# Minibinder variants against a helical face of ribosomal protein uL29

The binder covers one face of a helix in uL29, a protein of the bacterial large ribosomal subunit. Charged side chains mark one end of this surface, an exposed phenylalanine and leucine lie in the middle with arginines beside them, and polar residues lead into a loop at the other end.

Target sequence: MKTTELRALSREELTAKGTDAREEIFRLRLQQSTGSLEKPSRLAELRKLVARVETLLREADLGIGAGEKRGKNKKEKA

Starting binder, 76 residues: PPFLSRRERRRRERRARMSFRVFLEFAREYRTNPARQTRRWRELLDHTYRVVLEQLRFAGDERRLRILREVYREVQ

A model of the two together, with the target as the first chain:
Amino acid sequence: MKTTELRALSREELTAKGTDAREEIFRLRLQQSTGSLEKPSRLAELRKLVARVETLLREADLGIGAGEKRGKNKKEKA
Amino acid sequence: PPFLSRRERRRRERRARMSFRVFLEFAREYRTNPARQTRRWRELLDHTYRVVLEQLRFAGDERRLRILREVYREVQ
Repeated sequence: MKTTELRALSREELTAKGTDAREEIFRLRLQQSTGSLEKPSRLAELRKLVARVETLLREADLGIGAGEKRGKNKKEKA
Repeated sequence: PPFLSRRERRRRERRARMSFRVFLEFAREYRTNPARQTRRWRELLDHTYRVVLEQLRFAGDERRLRILREVYREVQ
């Protein structure tokens, strides 16, 4: 799902998307660990989706102050 | 096969350890996040348990088998 489509989602819808994506990530990671994962790119796509959802949820929690923090260098991931 | 080469044994041990780590992460997520305590997450957790159990048994990893069962019991 594209970032523009994610921005149209409510906070509740974004949370559900993140939950669904994390569920699928677990399923695919298990397949990878047992050697049965056929498409590693799908795992990478889902990880990117989760990161986008988390960023959008964090921006929503911070309100409209996102522009003020635009230069901040953060190395943590979720 | 009843006889495994050294390389095959190490690969099975690695897979069992990796899948065990996946289970621990999933169980932790289930326990610490009420939003994850749904029927779908529970079904995935149960499925993951069964897969990892088989992997650890096949690898002969008795220590991780004990931990696996203990963690799974705690989320019952």

The structures here are predicted, and every statement about binding comes from computing on their interfaces, with nothing measured.

The binder presents two helices and the loop between them. Helix 1 sets V22, E25 and its own F26 against target F26. Helix 2 runs along the site from R40 and W41, near target E23, to Q55, near target T34. Each mutant is made from the template, meaning the best design so far, and is compared with it.

## The charged end and the aromatic middle

R40→N, in helix 2, weakens predicted binding. Binder R40 forms a salt bridge with target E23, which the shorter, neutral asparagine hardly reaches. A new hydrogen bond from binder S19 to target S33 does not make up the difference. Reach toward E23 probably matters, and the template keeps arginine.

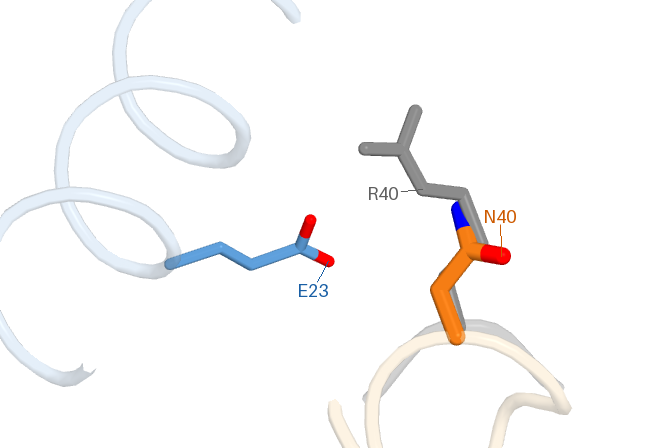
R40→N beside target E23, with the old side chain gray, the new one orange and target residues blue. Throughout, dashed lines are the polar contacts of just the one model drawn; the description keeps to bonds found in a majority of the models.

R21→G + R40→K + W41→F + V51→L underperforms by a wide margin in silico, and the binder can no longer be placed reliably. In the template, W41 lies across target T19, R22, E23 and F26, R40 pairs with target E23, and V51 meets target L30. Binder R21 has no lasting contact, although glycine could loosen helix 1. No single mutation can be blamed.

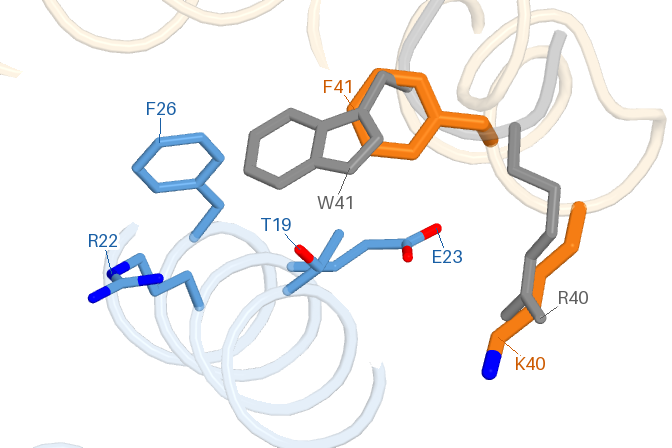
W41→F and R40→K with target T19, R22, E23 and F26.

With E29→N, late in helix 1, predicted binding is stronger. The glutamate only grazes target R22, whereas the asparagine rests against the ring of target F26. The smaller, neutral side chain may fit better among its present neighbours. This mutant becomes the template.

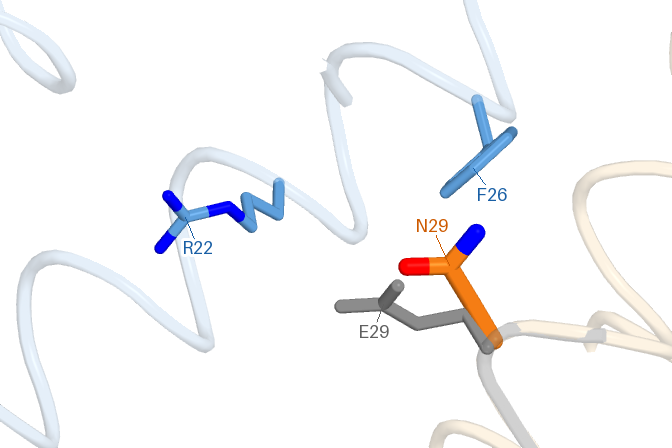
E29→N with target R22 and F26.

## The binder loop and the small polar patch

R36→L, in the binder loop, makes predicted binding much weaker. Binder R36 sits close to the like charge of target R22, so replacing it might seem helpful. Leucine, however, finds no stable partner, and binder V22 loses contact with target L30. The arginine may help seat the binder in this background, and it stays.

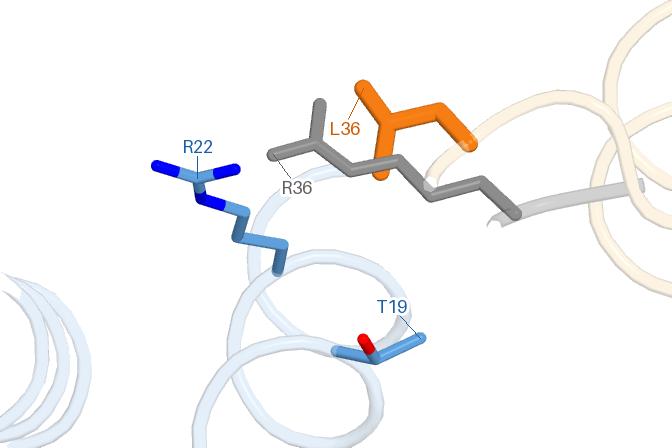
R36→L with target T19 and R22.

S19→G, in helix 1, outperforms the template in silico. Serine brushes target L30 and S33, and glycine only brushes S33, but the neighbours gain contacts. Binder R15 now meets target S33, binder M18 meets target Q32, and binder Q55 hydrogen-bonds to the backbone of target S33, although binder V22 leaves target L30. Removing the side chain plausibly lets this end settle closer. G19 joins N29 in the template.

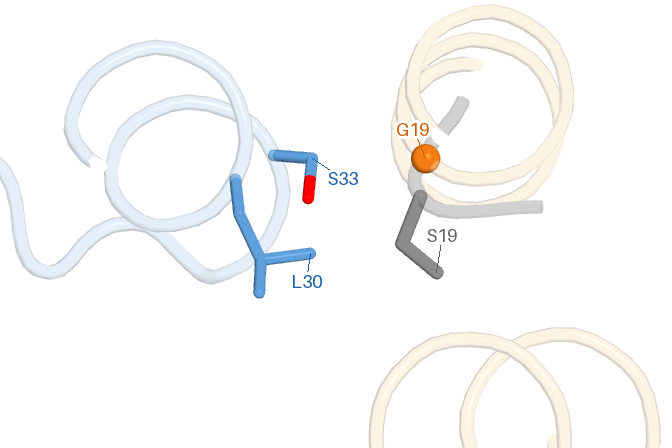
S19→G with target L30 and S33.

Predicted binding falls sharply with G19→N + E25→W + W41→N + Q55→L, and no dependable complex emerges. The mutant fills the space at binder position 19, removes the E25 salt bridge to target R29 and gives up the broad W41 ring. Leucine also cannot reproduce the hydrogen bonds from Q55 to target S33. Any of these could contribute.

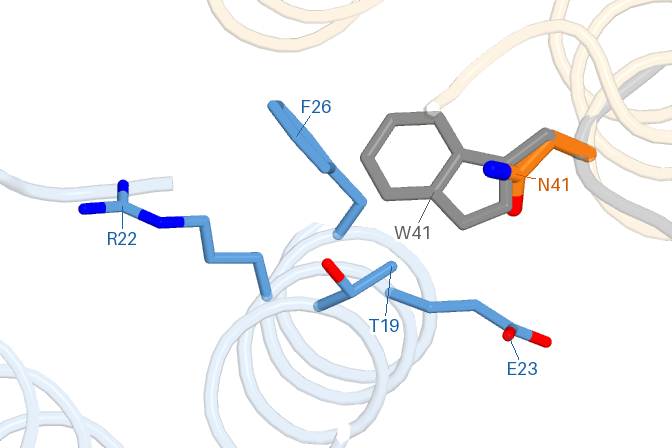
W41→N, laid onto the template's pose, with target T19, R22, E23 and F26.

R36→L, now on the G19 template, again underperforms badly in silico. The like-charge pairing with target R22 disappears, but leucine only skims target T19, and binder L44 loses its contact with target R27. Relieving that repulsion is evidently not enough here.

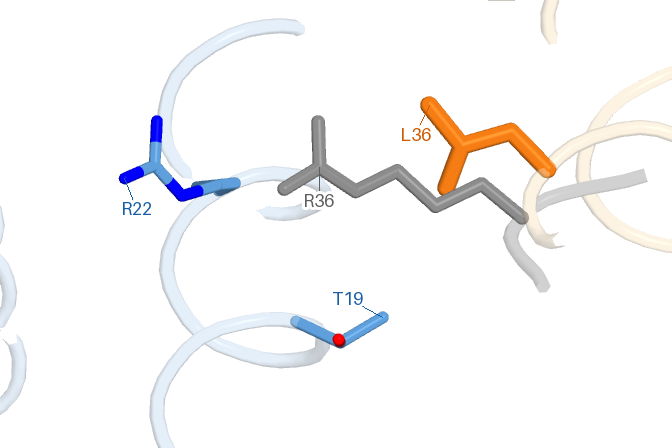
R36→L on the G19 template, with target T19 and R22.

## The binder helices along the target face

Y30→I, near the end of helix 1, gives weaker predicted binding. Neither residue makes a lasting contact with the target, so the contacts do not explain the result. An effect on the binder's own fold is possible.

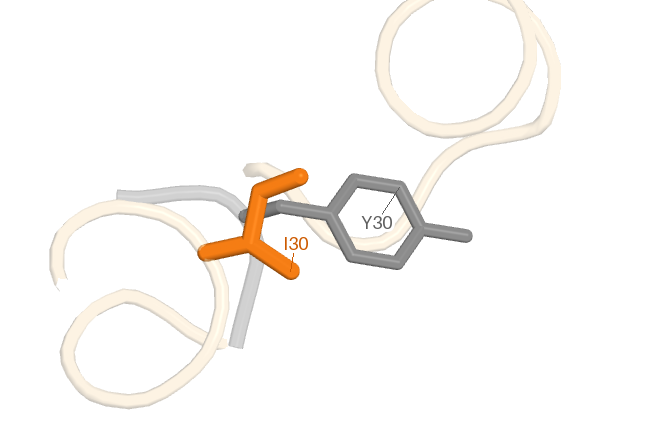
Y30→I, with no target residue near enough to draw.

For R40→F, predicted binding is far weaker, and the binder's placement becomes uncertain. Binder R40 bridges to target E23 despite the nearby positive charge of target R27. A rigid aromatic ring probably suits this charged patch less well than a long, flexible chain.

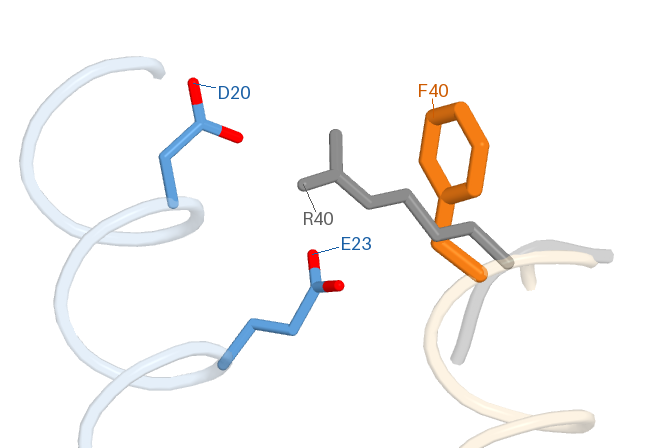
R40→F, laid onto the template's pose, with target D20 and E23.

V51→A, further along helix 2, greatly underperforms in silico. Valine lies against target L30, and the alanine mutant has no well-defined binding mode. A lone methyl group is probably too small to maintain this hydrophobic contact.

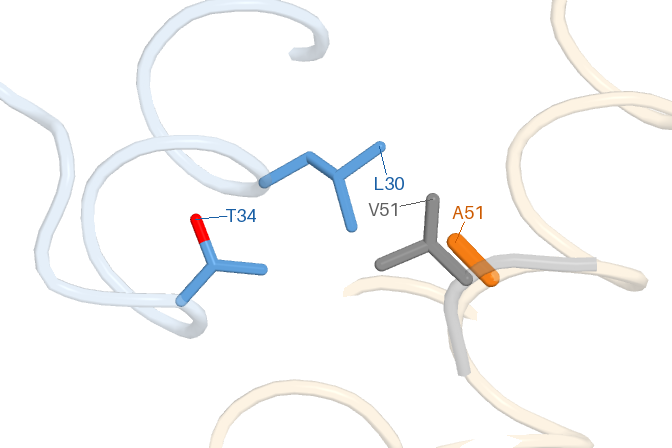
V51→A with target L30 and T34.

V51→L also leaves predicted binding much weaker. Leucine still touches target L30, but binder L44, about two turns away, loses target E23. The longer side chain may push helix 2 out of position. Together with the alanine result, this suggests a narrow preference for valine's size and shape.

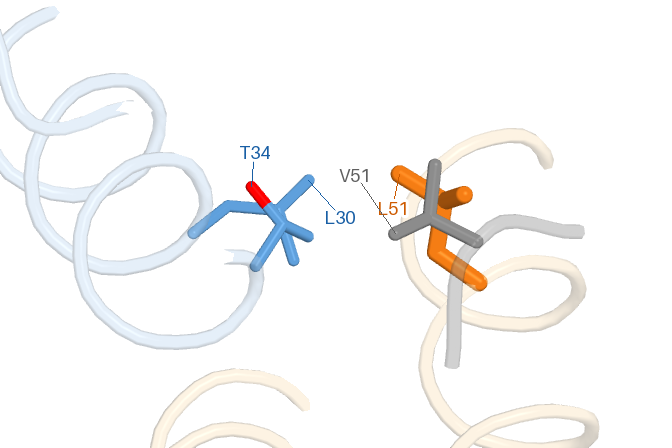
V51→L with target L30 and T34.

Next door, V52→A causes a large drop in predicted binding, with no reliable placement on the target. Binder V52 has only a glancing contact with target L30, which hardly accounts for so large an effect. It may instead support the packing of the binder's helices.

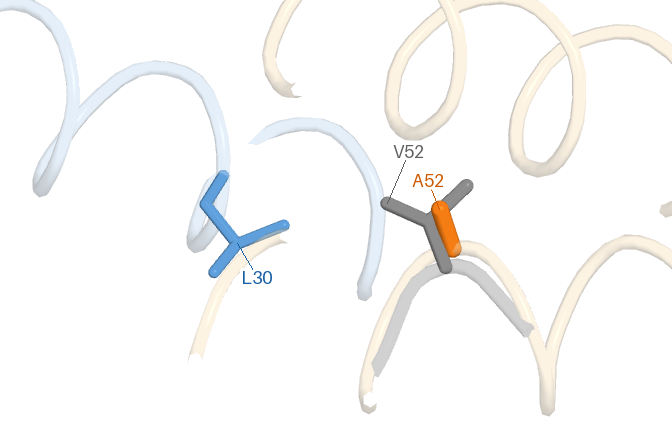
V52→A, laid onto the template's pose, with target L30.

The mutant F26→H + L44→Q + H47→F + Q55→R heavily underperforms in silico and yields no trustworthy complex. In the template, binder F26 lies on target F26, L44 rests against target E23 and R27, H47 grazes target L30, and Q55 hydrogen-bonds to target S33. Making hydrophobic positions polar could be costly, as could disturbing Q55, but the effects cannot be separated.

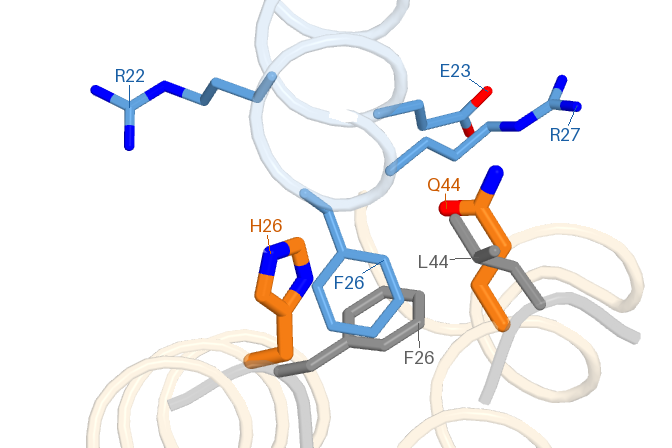
L44→Q and F26→H with target R22, E23, F26 and R27.

V22→Y, in helix 1, makes predicted binding far weaker. Valine sits against target R29, while the tyrosine mutant cannot be positioned with confidence. The ring is likely too bulky for the gap between the helices. The template still carries only G19 and N29 as changes from the start.

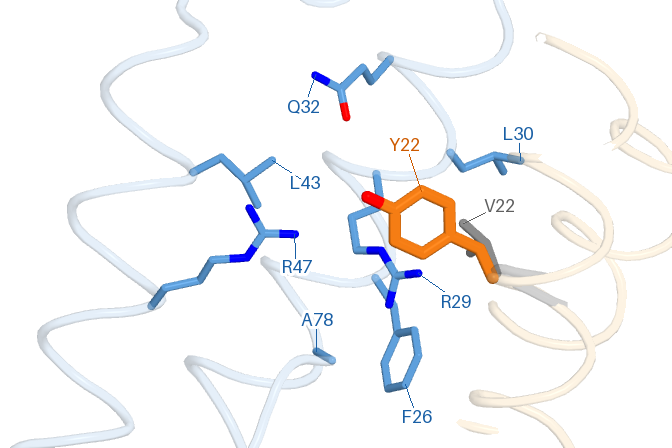
V22→Y, laid onto the template's pose, with target residues including F26, R29, L30 and Q32.

## Around target R22 and F26

R12→A + F26→L + N29→E + R36→L strengthens predicted binding. Binder position 12, in helix 1, has no steady contact before or after, and L26 keeps the contact with target F26. The restored E29 also touches that ring and now forms a salt bridge with target R22. Binder L36 settles on target T19, replacing a positive charge near target R22.

All four mutations enter the template, even though R36→L alone is strongly unfavorable in both earlier backgrounds and N29 earlier outperforms E29. The changes at binder positions 26, 29 and 36 may cooperate around target R22, but none can be credited alone.

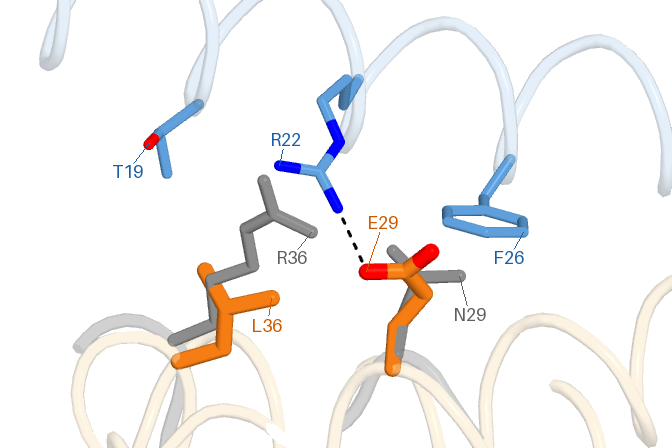
N29→E and R36→L with target T19, R22 and F26.

E25→F + L26→G + R40→M + H47→N leaves predicted binding about the same. The salt bridges to target R29 and E23 vanish, though M40 still lies along E23. Binder F25 and G26 only skim target R29 and F26, respectively, and position 47 remains marginal to target L30. Binder E29 loses target F26, and W41 loses target T19. In possible compensation, binder V22 gains target F26 and L30, and L36 gains target R22. The template is retained.

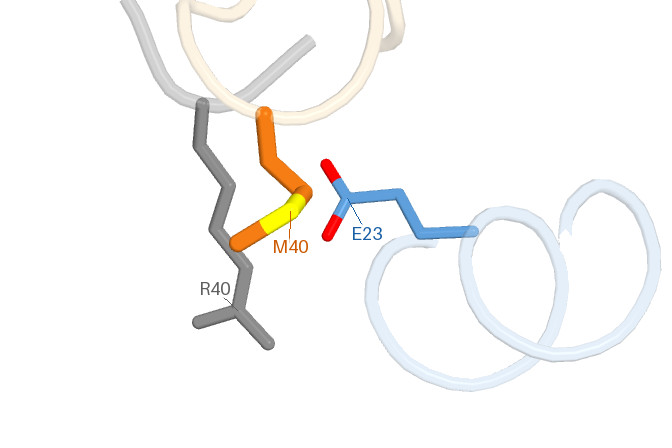
R40→M with target E23.

E29→D performs on a par with the template in silico. The shorter aspartate loses the salt bridge to target R22 and keeps only a faint contact with target F26. Neither interaction therefore seems essential, although a negative charge in this area may still help. E29 stays.

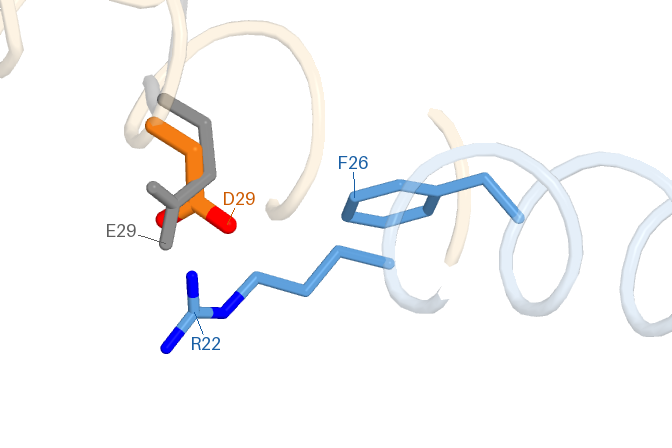
E29→D with target R22 and F26.

## Helix 1 opposite target R29 to S33

With G19→N, predicted binding is much weaker. Where glycine only brushes target S33, asparagine hydrogen-bonds to it and touches target L30. However, binder M18 loses target Q32 and S33, and binder E29 loses target F26. The side chain seems to prop helix 1 away from the target, consistent with glycine's advantage over serine.

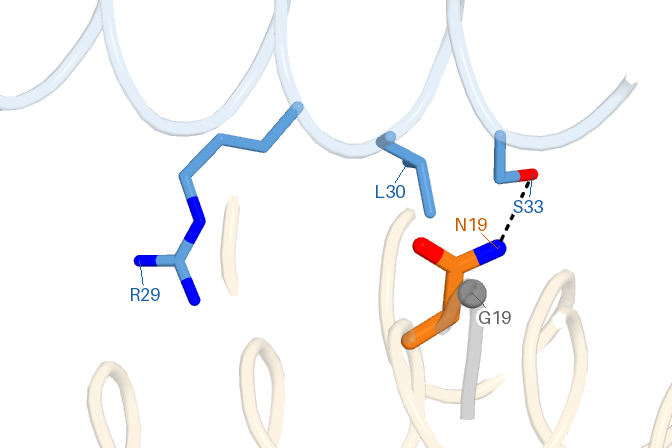
G19→N with target R29, L30 and S33.

V22→I makes no appreciable difference to predicted binding. Isoleucine keeps the contact with target R29 and adds one with target F26. The position appears to have room for an extra carbon, though not for a tyrosine ring. Valine remains in the template.

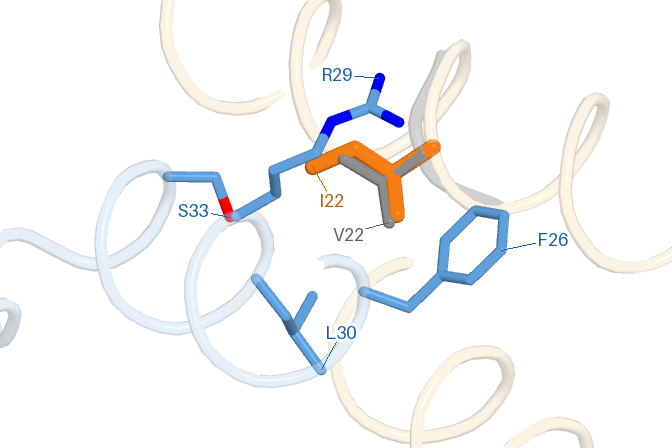
V22→I with target F26, R29, L30 and S33.

## The whole interface

The best design is the template produced by R12→A + F26→L + N29→E + R36→L. Because position 29 returns to glutamate, it differs from the start by R12→A + S19→G + F26→L + R36→L. Its predicted binding is far stronger than that of the starting design, and its interface is modelled with confidence.

Final sequence: PPFLSRRERRRAERRARMGFRVFLELAREYRTNPALQTRRWRELLDHTYRVVLEQLRFAGDERRLRILREVYREVQ

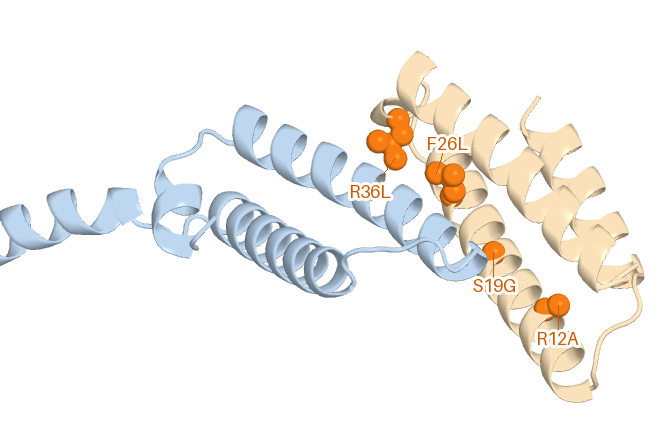
The final complex, with the target pale blue, the binder pale orange and side chains that differ from the start as orange spheres.

The predictions favor a closely fitted hydrophobic surface over target F26 and L30. Binder L26 and W41 cover the phenylalanine, T48 and V51 meet the leucine, and L44 lies along target E23 and R27. Valine is preferred at binder positions 51 and 52, and valine or isoleucine at 22. Glycine is favored at 19, where it appears to let binder R15, M18 and Q55 close around target Q32 and S33. W41, L44 and Q55 change only in combined mutants, so the case for each rests mainly on its contacts.

At the charged end, the models favor a long, flexible side chain at binder position 40 facing target E23. Leucine at 36 is favored only in the company of A12, L26 and an acidic residue at 29. Salt bridges from binder E25, E29 and R40 complement the target's charges, but some mutants lose them at no evident predicted cost. The changes to avoid in the binder are an added side chain at 19, tyrosine at 22, isoleucine at 30, asparagine or phenylalanine at 40, a larger or smaller residue at 51, and alanine at 52.